A minibinder for a bacterial four-helix bundle

Target sequence: MQANPTHRPSGFHVLELAIQAIELLRPTVAHIRRCDRDLGEQLRRALSSVALNIAEGDRSQGGHRIARFSTAAGSNGESRAALRVAVAWGYVHTHEIEAGEALLNRVAAMLHRLGALR

Starting binder sequence: VSEAVKEEARRLFRGAIKSHFRRIDVARSIARKNGPDDPTAKGIYDFANSFFFARLELYVAIMDA

The target is a four-helix bundle protein, or possibly one domain of it, from Sorangiineae bacterium MSr11367. The 65-residue binder lays two helices against it, mainly along target residues Glu16 to Pro27 and His95 to Arg106. There the target's nonpolar Leu17, Leu24, Ala99, Ala102 and Leu103 lie among polar and charged side chains.

All structures and binding outcomes here are computed predictions, with nothing measured. Each trial makes one or more changes to the parent sequence, the best design up to that point.

1. Binder Val60, in helix 2, rests against target Arg106. Does predicted binding get better or worse with Val60→Glu? Worse, most likely, so the change is dropped. Glu60 forms a salt bridge with Arg106, but binder Tyr59 loses its hydrogen bonds to target Glu16 and Gln20. An exposed ion pair may be too little compensation.

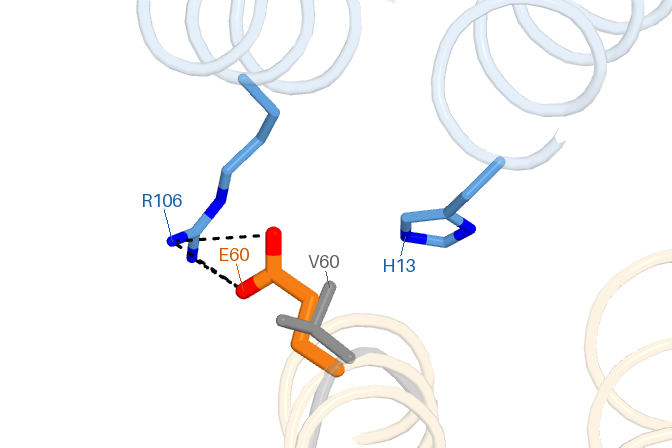
Val60→Glu near target His13 and Arg106, with the old side chain gray, the new one orange and target residues blue. Throughout, dashed lines are the polar contacts of just the one model drawn; some don't hold up in repeat predictions, and the text doesn't count them.

2. Binder Phe21, in helix 1, touches target Pro27, and Tyr45, in helix 2, touches target His95 and Glu96. Are Phe21→Trp and Tyr45→Phe together a help, a hindrance or neither? A predicted help, and both enter the parent sequence. Trp21 keeps Pro27, adds contact with target Leu24 and hydrogen-bonds to its backbone, while Phe45 keeps the tyrosine's partners. The larger ring and its NH donor offer a plausible explanation, but neither change is tried alone.

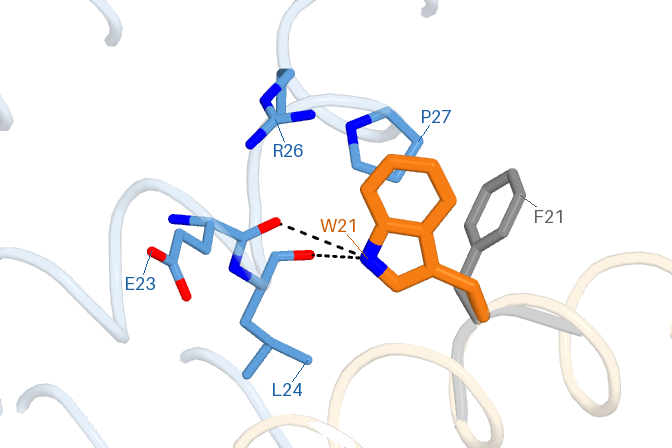
Phe21→Trp with target Glu23, Leu24, Arg26 and Pro27.

3. Binder Asn49, in helix 2, hydrogen-bonds to the target's His95 backbone and to Glu98, which it also lies against. True or false: the Asn49→Ser variant is predicted to bind less tightly than the parent sequence. True, and Asn49 stays. Ser49 retains only the hydrogen bond to Glu98, probably being too short to span both partners.

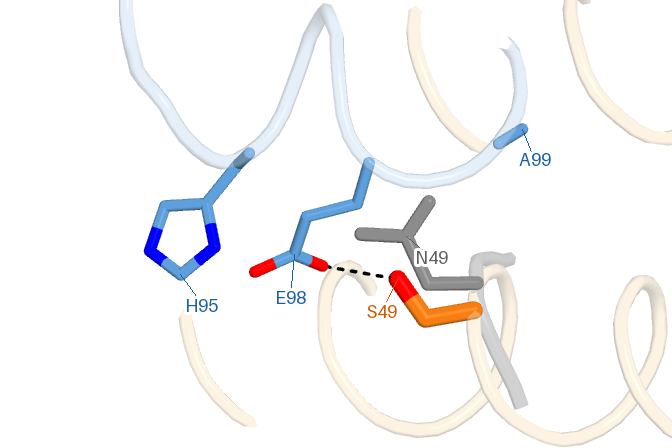
Asn49→Ser with target His95, Glu98 and Ala99.

4. In binder helix 1, Glu3 has no steady target contact, while Phe13 meets target Gln20 and Leu103. True or false: Glu3→Asp with Phe13→Trp would cost some binding. True; the predicted loss is large, and both are discarded. Asp3 grazes target Thr6. Trp13 keeps the old contacts and hydrogen-bonds to Gln20, but binder Tyr59 loses its hold on that residue. The bulkier ring may displace Tyr59, though the two changes cannot be separated.

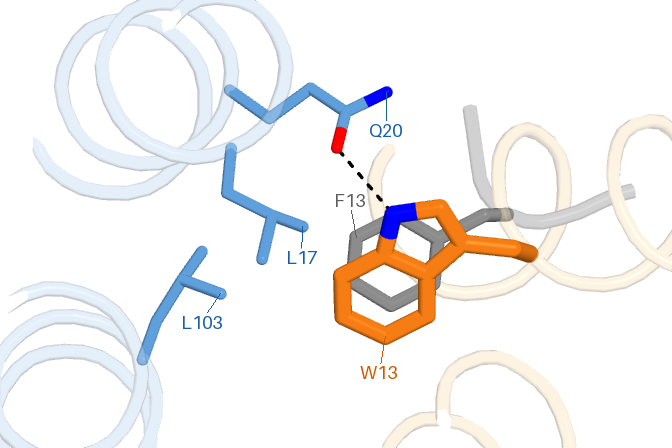
Phe13→Trp with target Leu17, Gln20 and Leu103.

5. Binder Asp64, at the end of helix 2, brushes target His13. What does Asp64→Glu do to affinity? The prediction shows no discernible effect, and the parent sequence stands. The longer side chain reaches target Arg113 to form a salt bridge, which is probably worth little at this watery edge.

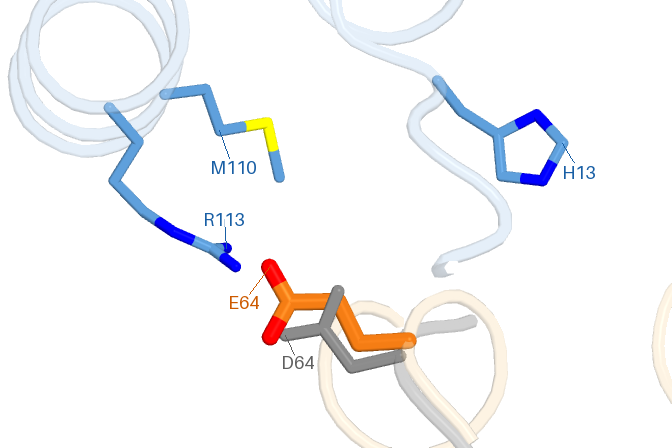
Asp64→Glu with target His13, Met110 and Arg113.

6. Binder Leu56, in helix 2, sits against target Ala102 and Leu103. Is binding expected to get worse or better with Leu56→Phe? Better, most likely, and Phe56 joins the parent sequence. The ring keeps both contacts and extends to target Leu17 and Arg106, while binder Tyr59 and Met63 pick up target Phe12. Filling more of this largely nonpolar patch seems to outweigh a lost salt bridge between binder Glu57 and Arg106.

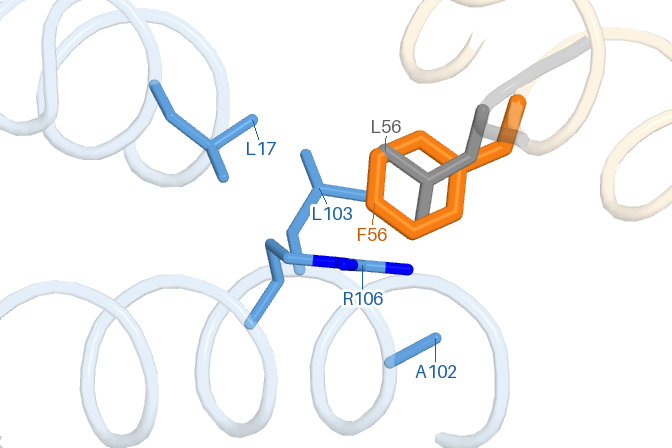
Leu56→Phe with target Leu17, Ala102, Leu103 and Arg106.

7. Binder Ile24, in helix 1, now only skims target Glu96, and binder Asp64 skims target Phe12. What is the verdict on Ile24→Glu with Asp64→Glu? A severe hindrance in the prediction, and neither is kept. The variant cannot be placed reliably on the target, so its contacts are unknown. Since Asp64→Glu alone was neutral in an earlier parent sequence, suspicion falls on Glu24, which would bring a negative charge close to Glu96.

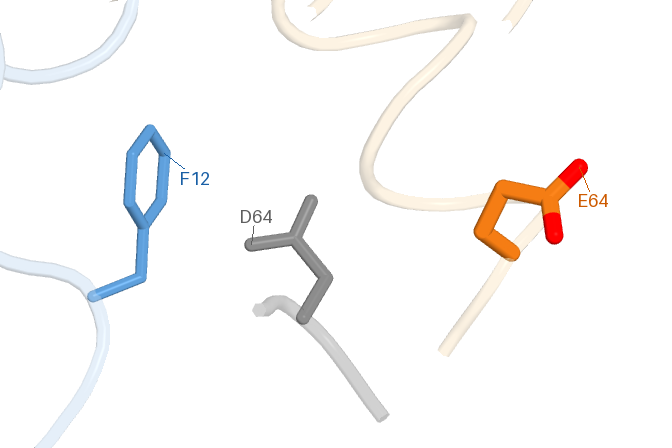
Asp64→Glu near target Phe12, with the variant laid onto the parent's pose.

8. Binder Lys42, in helix 2, makes glancing contact with target His95. True or false: the Lys42→His variant should bind less tightly. False; predicted binding is roughly equal, and Lys42 remains. His42 is just as peripheral, which may explain the indifference. Nearby, binder Asp46 gains a hydrogen bond to His95, while Asn49 sits less closely against target Glu98.

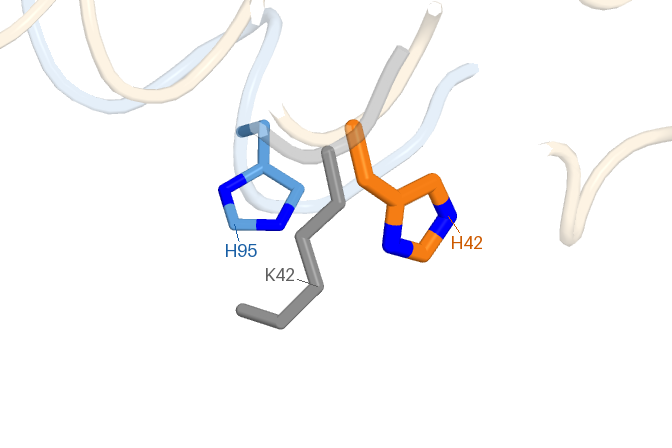
Lys42→His with target His95.

9. Binder Phe52, in helix 2, nestles among target Leu24, Ala99 and Leu103. True or false: Phe52→Leu would give up some binding. True, binding is predicted to fall, so Phe52 is retained. Leu52 reaches only Leu24, and binder His20 and Phe56 lose target Ala99 and Ala102, respectively. The smaller side chain apparently leaves the middle of the interface underfilled.

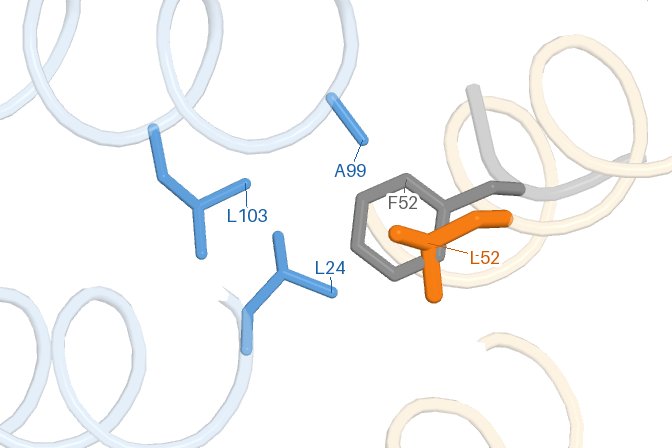
Phe52→Leu with target Leu24, Ala99 and Leu103.

10. Binder Met63, late in helix 2, leans on target Phe12. How does Met63→Leu affect affinity? Computed affinity decreases, and the change is set aside. Leu63 only grazes target His13, and binder Tyr59 also loses Phe12. A branched side chain may fit here less readily than slender, flexible methionine.

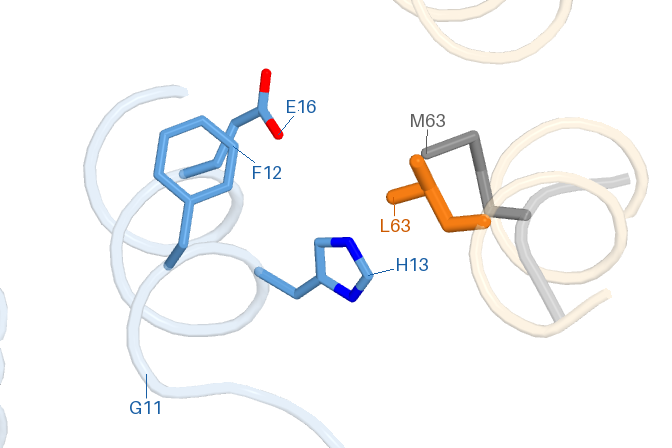
Met63→Leu with target Gly11, Phe12, His13 and Glu16.

11. Binder Arg28, in helix 1, lies against target Glu96 and forms a salt bridge with it. Does Arg28→Met make predicted binding better or worse? Worse, most likely, and the parent sequence keeps its arginine. Met28 hardly reaches Glu96. It is long but uncharged, so the lost pairing with this acidic spot is the likely cause.

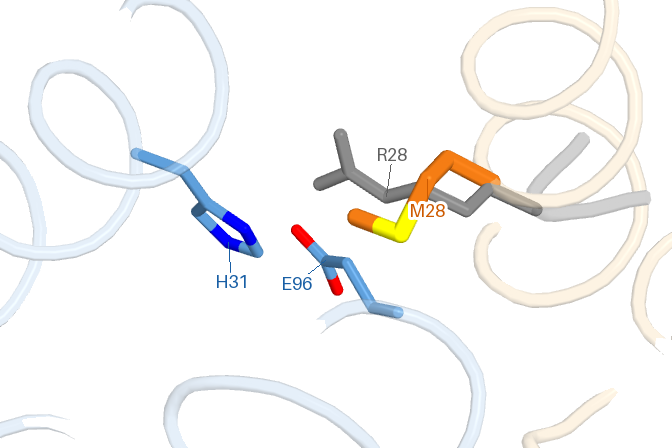
Arg28→Met with target His31 and Glu96.

12. Binder His20, in helix 1, covers target Ala99. Is His20→Val a help, a hindrance or neither? A major hindrance, by prediction, and it goes no further. Val20 touches target Leu24 instead, binder Tyr59 loses target Phe12 and its hydrogen bond to target Gln20, and binder Arg32 comes near the like-charged target Arg34. Such scattered effects suggest that replacing the ring with a short, branched side chain shifts how the whole binder sits.

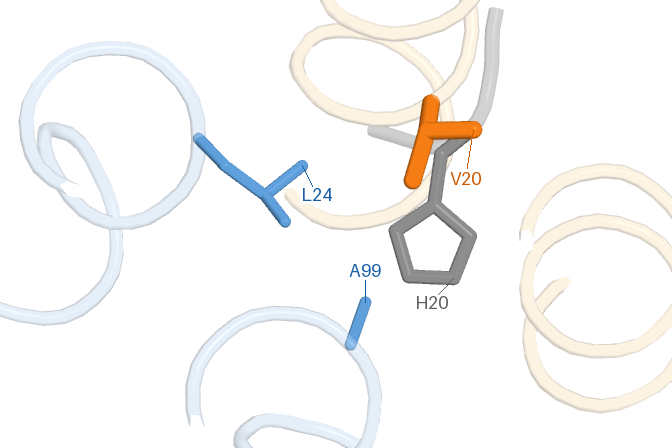
His20→Val with target Leu24 and Ala99.

13. Binder Phe53, in helix 2, contacts target Glu98, Ala99 and Ala102. True or false: the Phe53→Ile variant is expected to bind less tightly. False; it is predicted to bind more tightly, and Ile53 enters the parent sequence. Isoleucine touches only Glu98, so the contacts do not explain the gain. Perhaps a smaller side chain sits more comfortably between the rings of binder Phe52 and Phe56.

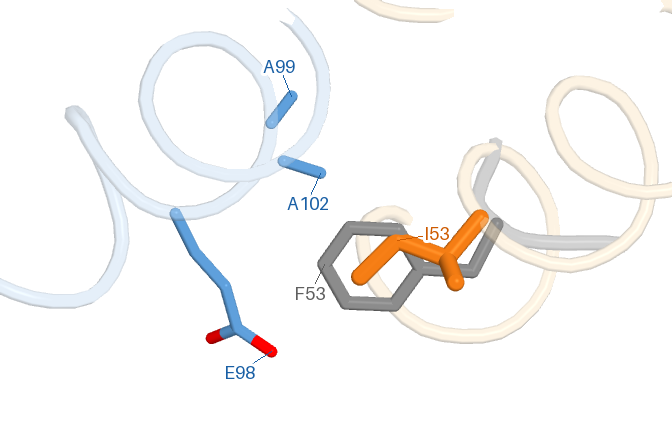
Phe53→Ile with target Glu98, Ala99 and Ala102.

14. Binder Asn49 still links the target's His95 backbone and Glu98. True or false: in this newer parent sequence, Asn49→Ser would cost binding. True; the prediction shows a loss, and Asn49 stays. Ser49 keeps both its hydrogen bond and its close contact with Glu98, but misses the His95 backbone, while binder Asp46 replaces Phe45 against His95. The backbone hydrogen bond disappears in both serine trials, making it the likeliest reason.

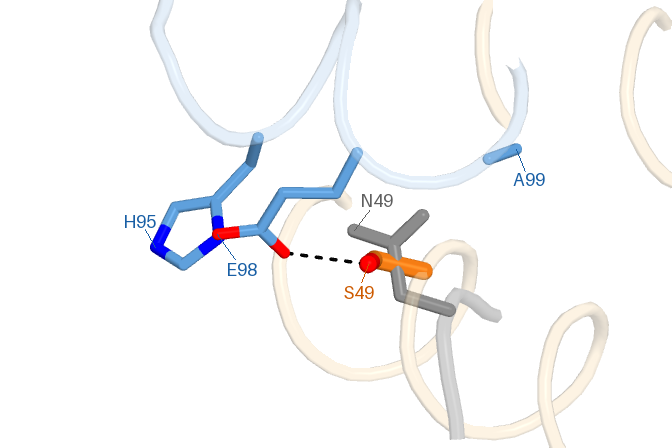
Asn49→Ser in the newer parent sequence, with target His95, Glu98 and Ala99.

15. Binder Met63 now makes only light contact, with target Glu16. What is the effect of Met63→Tyr on affinity? Predicted affinity decreases sharply, and Met63 is kept. Tyr63 spreads across target Phe12, His13 and Glu16, yet the added contact brings no benefit, and the contacts leave the loss unexplained. As with leucine, a less adaptable side chain may be hard to accommodate.

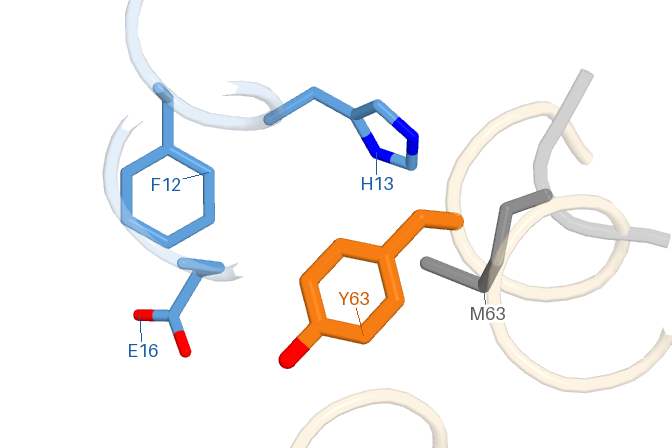
Met63→Tyr with target Phe12, His13 and Glu16.

16. Binder Phe13 continues to lie against target Gln20 and Leu103. Should binding get worse or better with Phe13→Asn? Much worse, the prediction says, so the parent sequence is unaltered. Asn13 hydrogen-bonds to Gln20 but gives up the ring's snug contact with Gln20 and Leu103. The tryptophan variant also gained such a bond and fared badly, suggesting that a nonpolar ring of phenylalanine's size matters more.

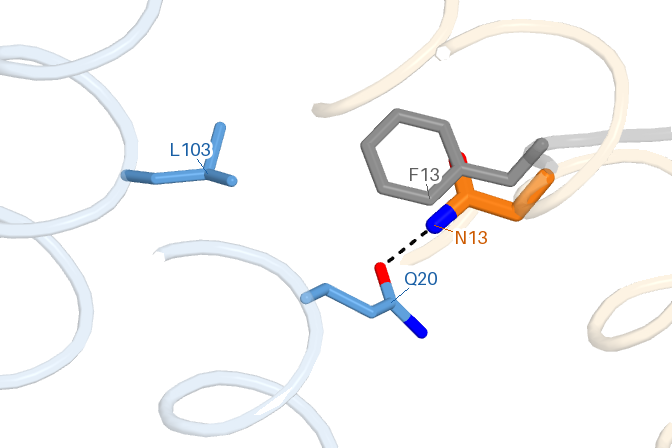
Phe13→Asn with target Gln20 and Leu103.

17. Binder Phe52 remains among target Leu24, Ala99 and Leu103. Does Phe52→Tyr help, hinder or do neither? It is predicted to hinder greatly, and is not adopted. Tyr52 loses Leu103, binder His20 loses Ala99, and binder Tyr59 lets go of target Gln20. The added hydroxyl probably crowds a nonpolar pocket that offers it no partner. Together with the leucine result, this points to a close match with phenylalanine.

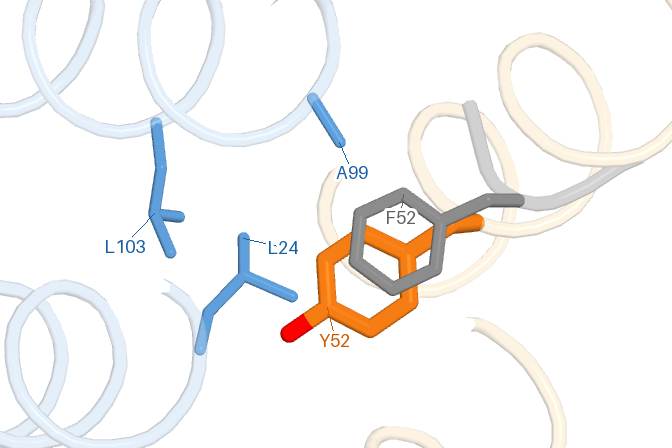
Phe52→Tyr with target Leu24, Ala99 and Leu103.

The best design comes from trial 13 and carries Phe21→Trp, Tyr45→Phe, Leu56→Phe and Phe53→Ile. It is predicted to bind far better than the starting binder, with a confidently modelled interface.

Final binder sequence: VSEAVKEEARRLFRGAIKSHWRRIDVARSIARKNGPDDPTAKGIFDFANSFFIARFELYVAIMDA

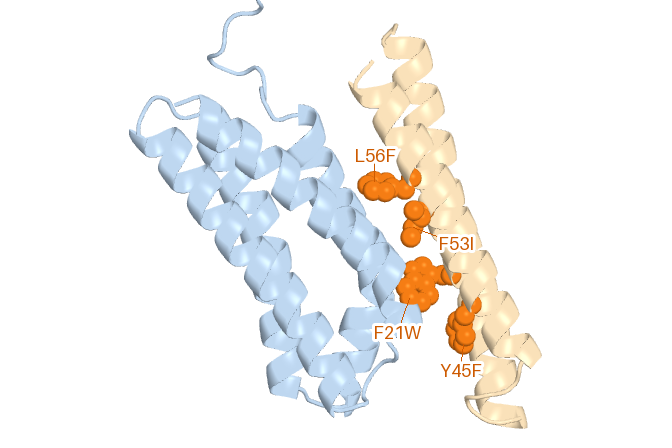
The whole final complex, with the target pale blue, the binder pale orange and side chains that differ from the start shown as orange spheres.

The predictions favor a closely fitted aromatic center on the binder: Phe52 against target Leu24, Ala99 and Leu103, Phe56 reaching target Leu17, Leu103 and Arg106, Phe13 over target Gln20 and Leu103, and His20 over target Ala99. Beside it, they prefer isoleucine to phenylalanine at binder position 53. They also favor binder Trp21, at target Leu24 and Pro27, together with Phe45, at target His95, though only as a pair.

Around this center, the favored polar side chains are binder Asn49, spanning the target's His95 backbone and Glu98, and binder Arg28, pairing with target Glu96. Binder Arg10 and Arg14 form salt bridges with target Glu16 and Glu23, and binder Tyr59 hydrogen-bonds to target Gln20. These positions are never varied, but several variants with weaker predicted binding lose that Tyr59 bond.

The predictions argue against shrinking or adding polarity to binder Phe13 and Phe52, swapping His20 for valine, replacing Met63 with leucine or tyrosine, and placing glutamate at binder position 60 or, probably, 24. The changes tried alone at binder positions 42 and 64 make little difference. For this target, a new salt bridge or hydrogen bond is expected to offer little if it lies at the rim or disturbs the central fit.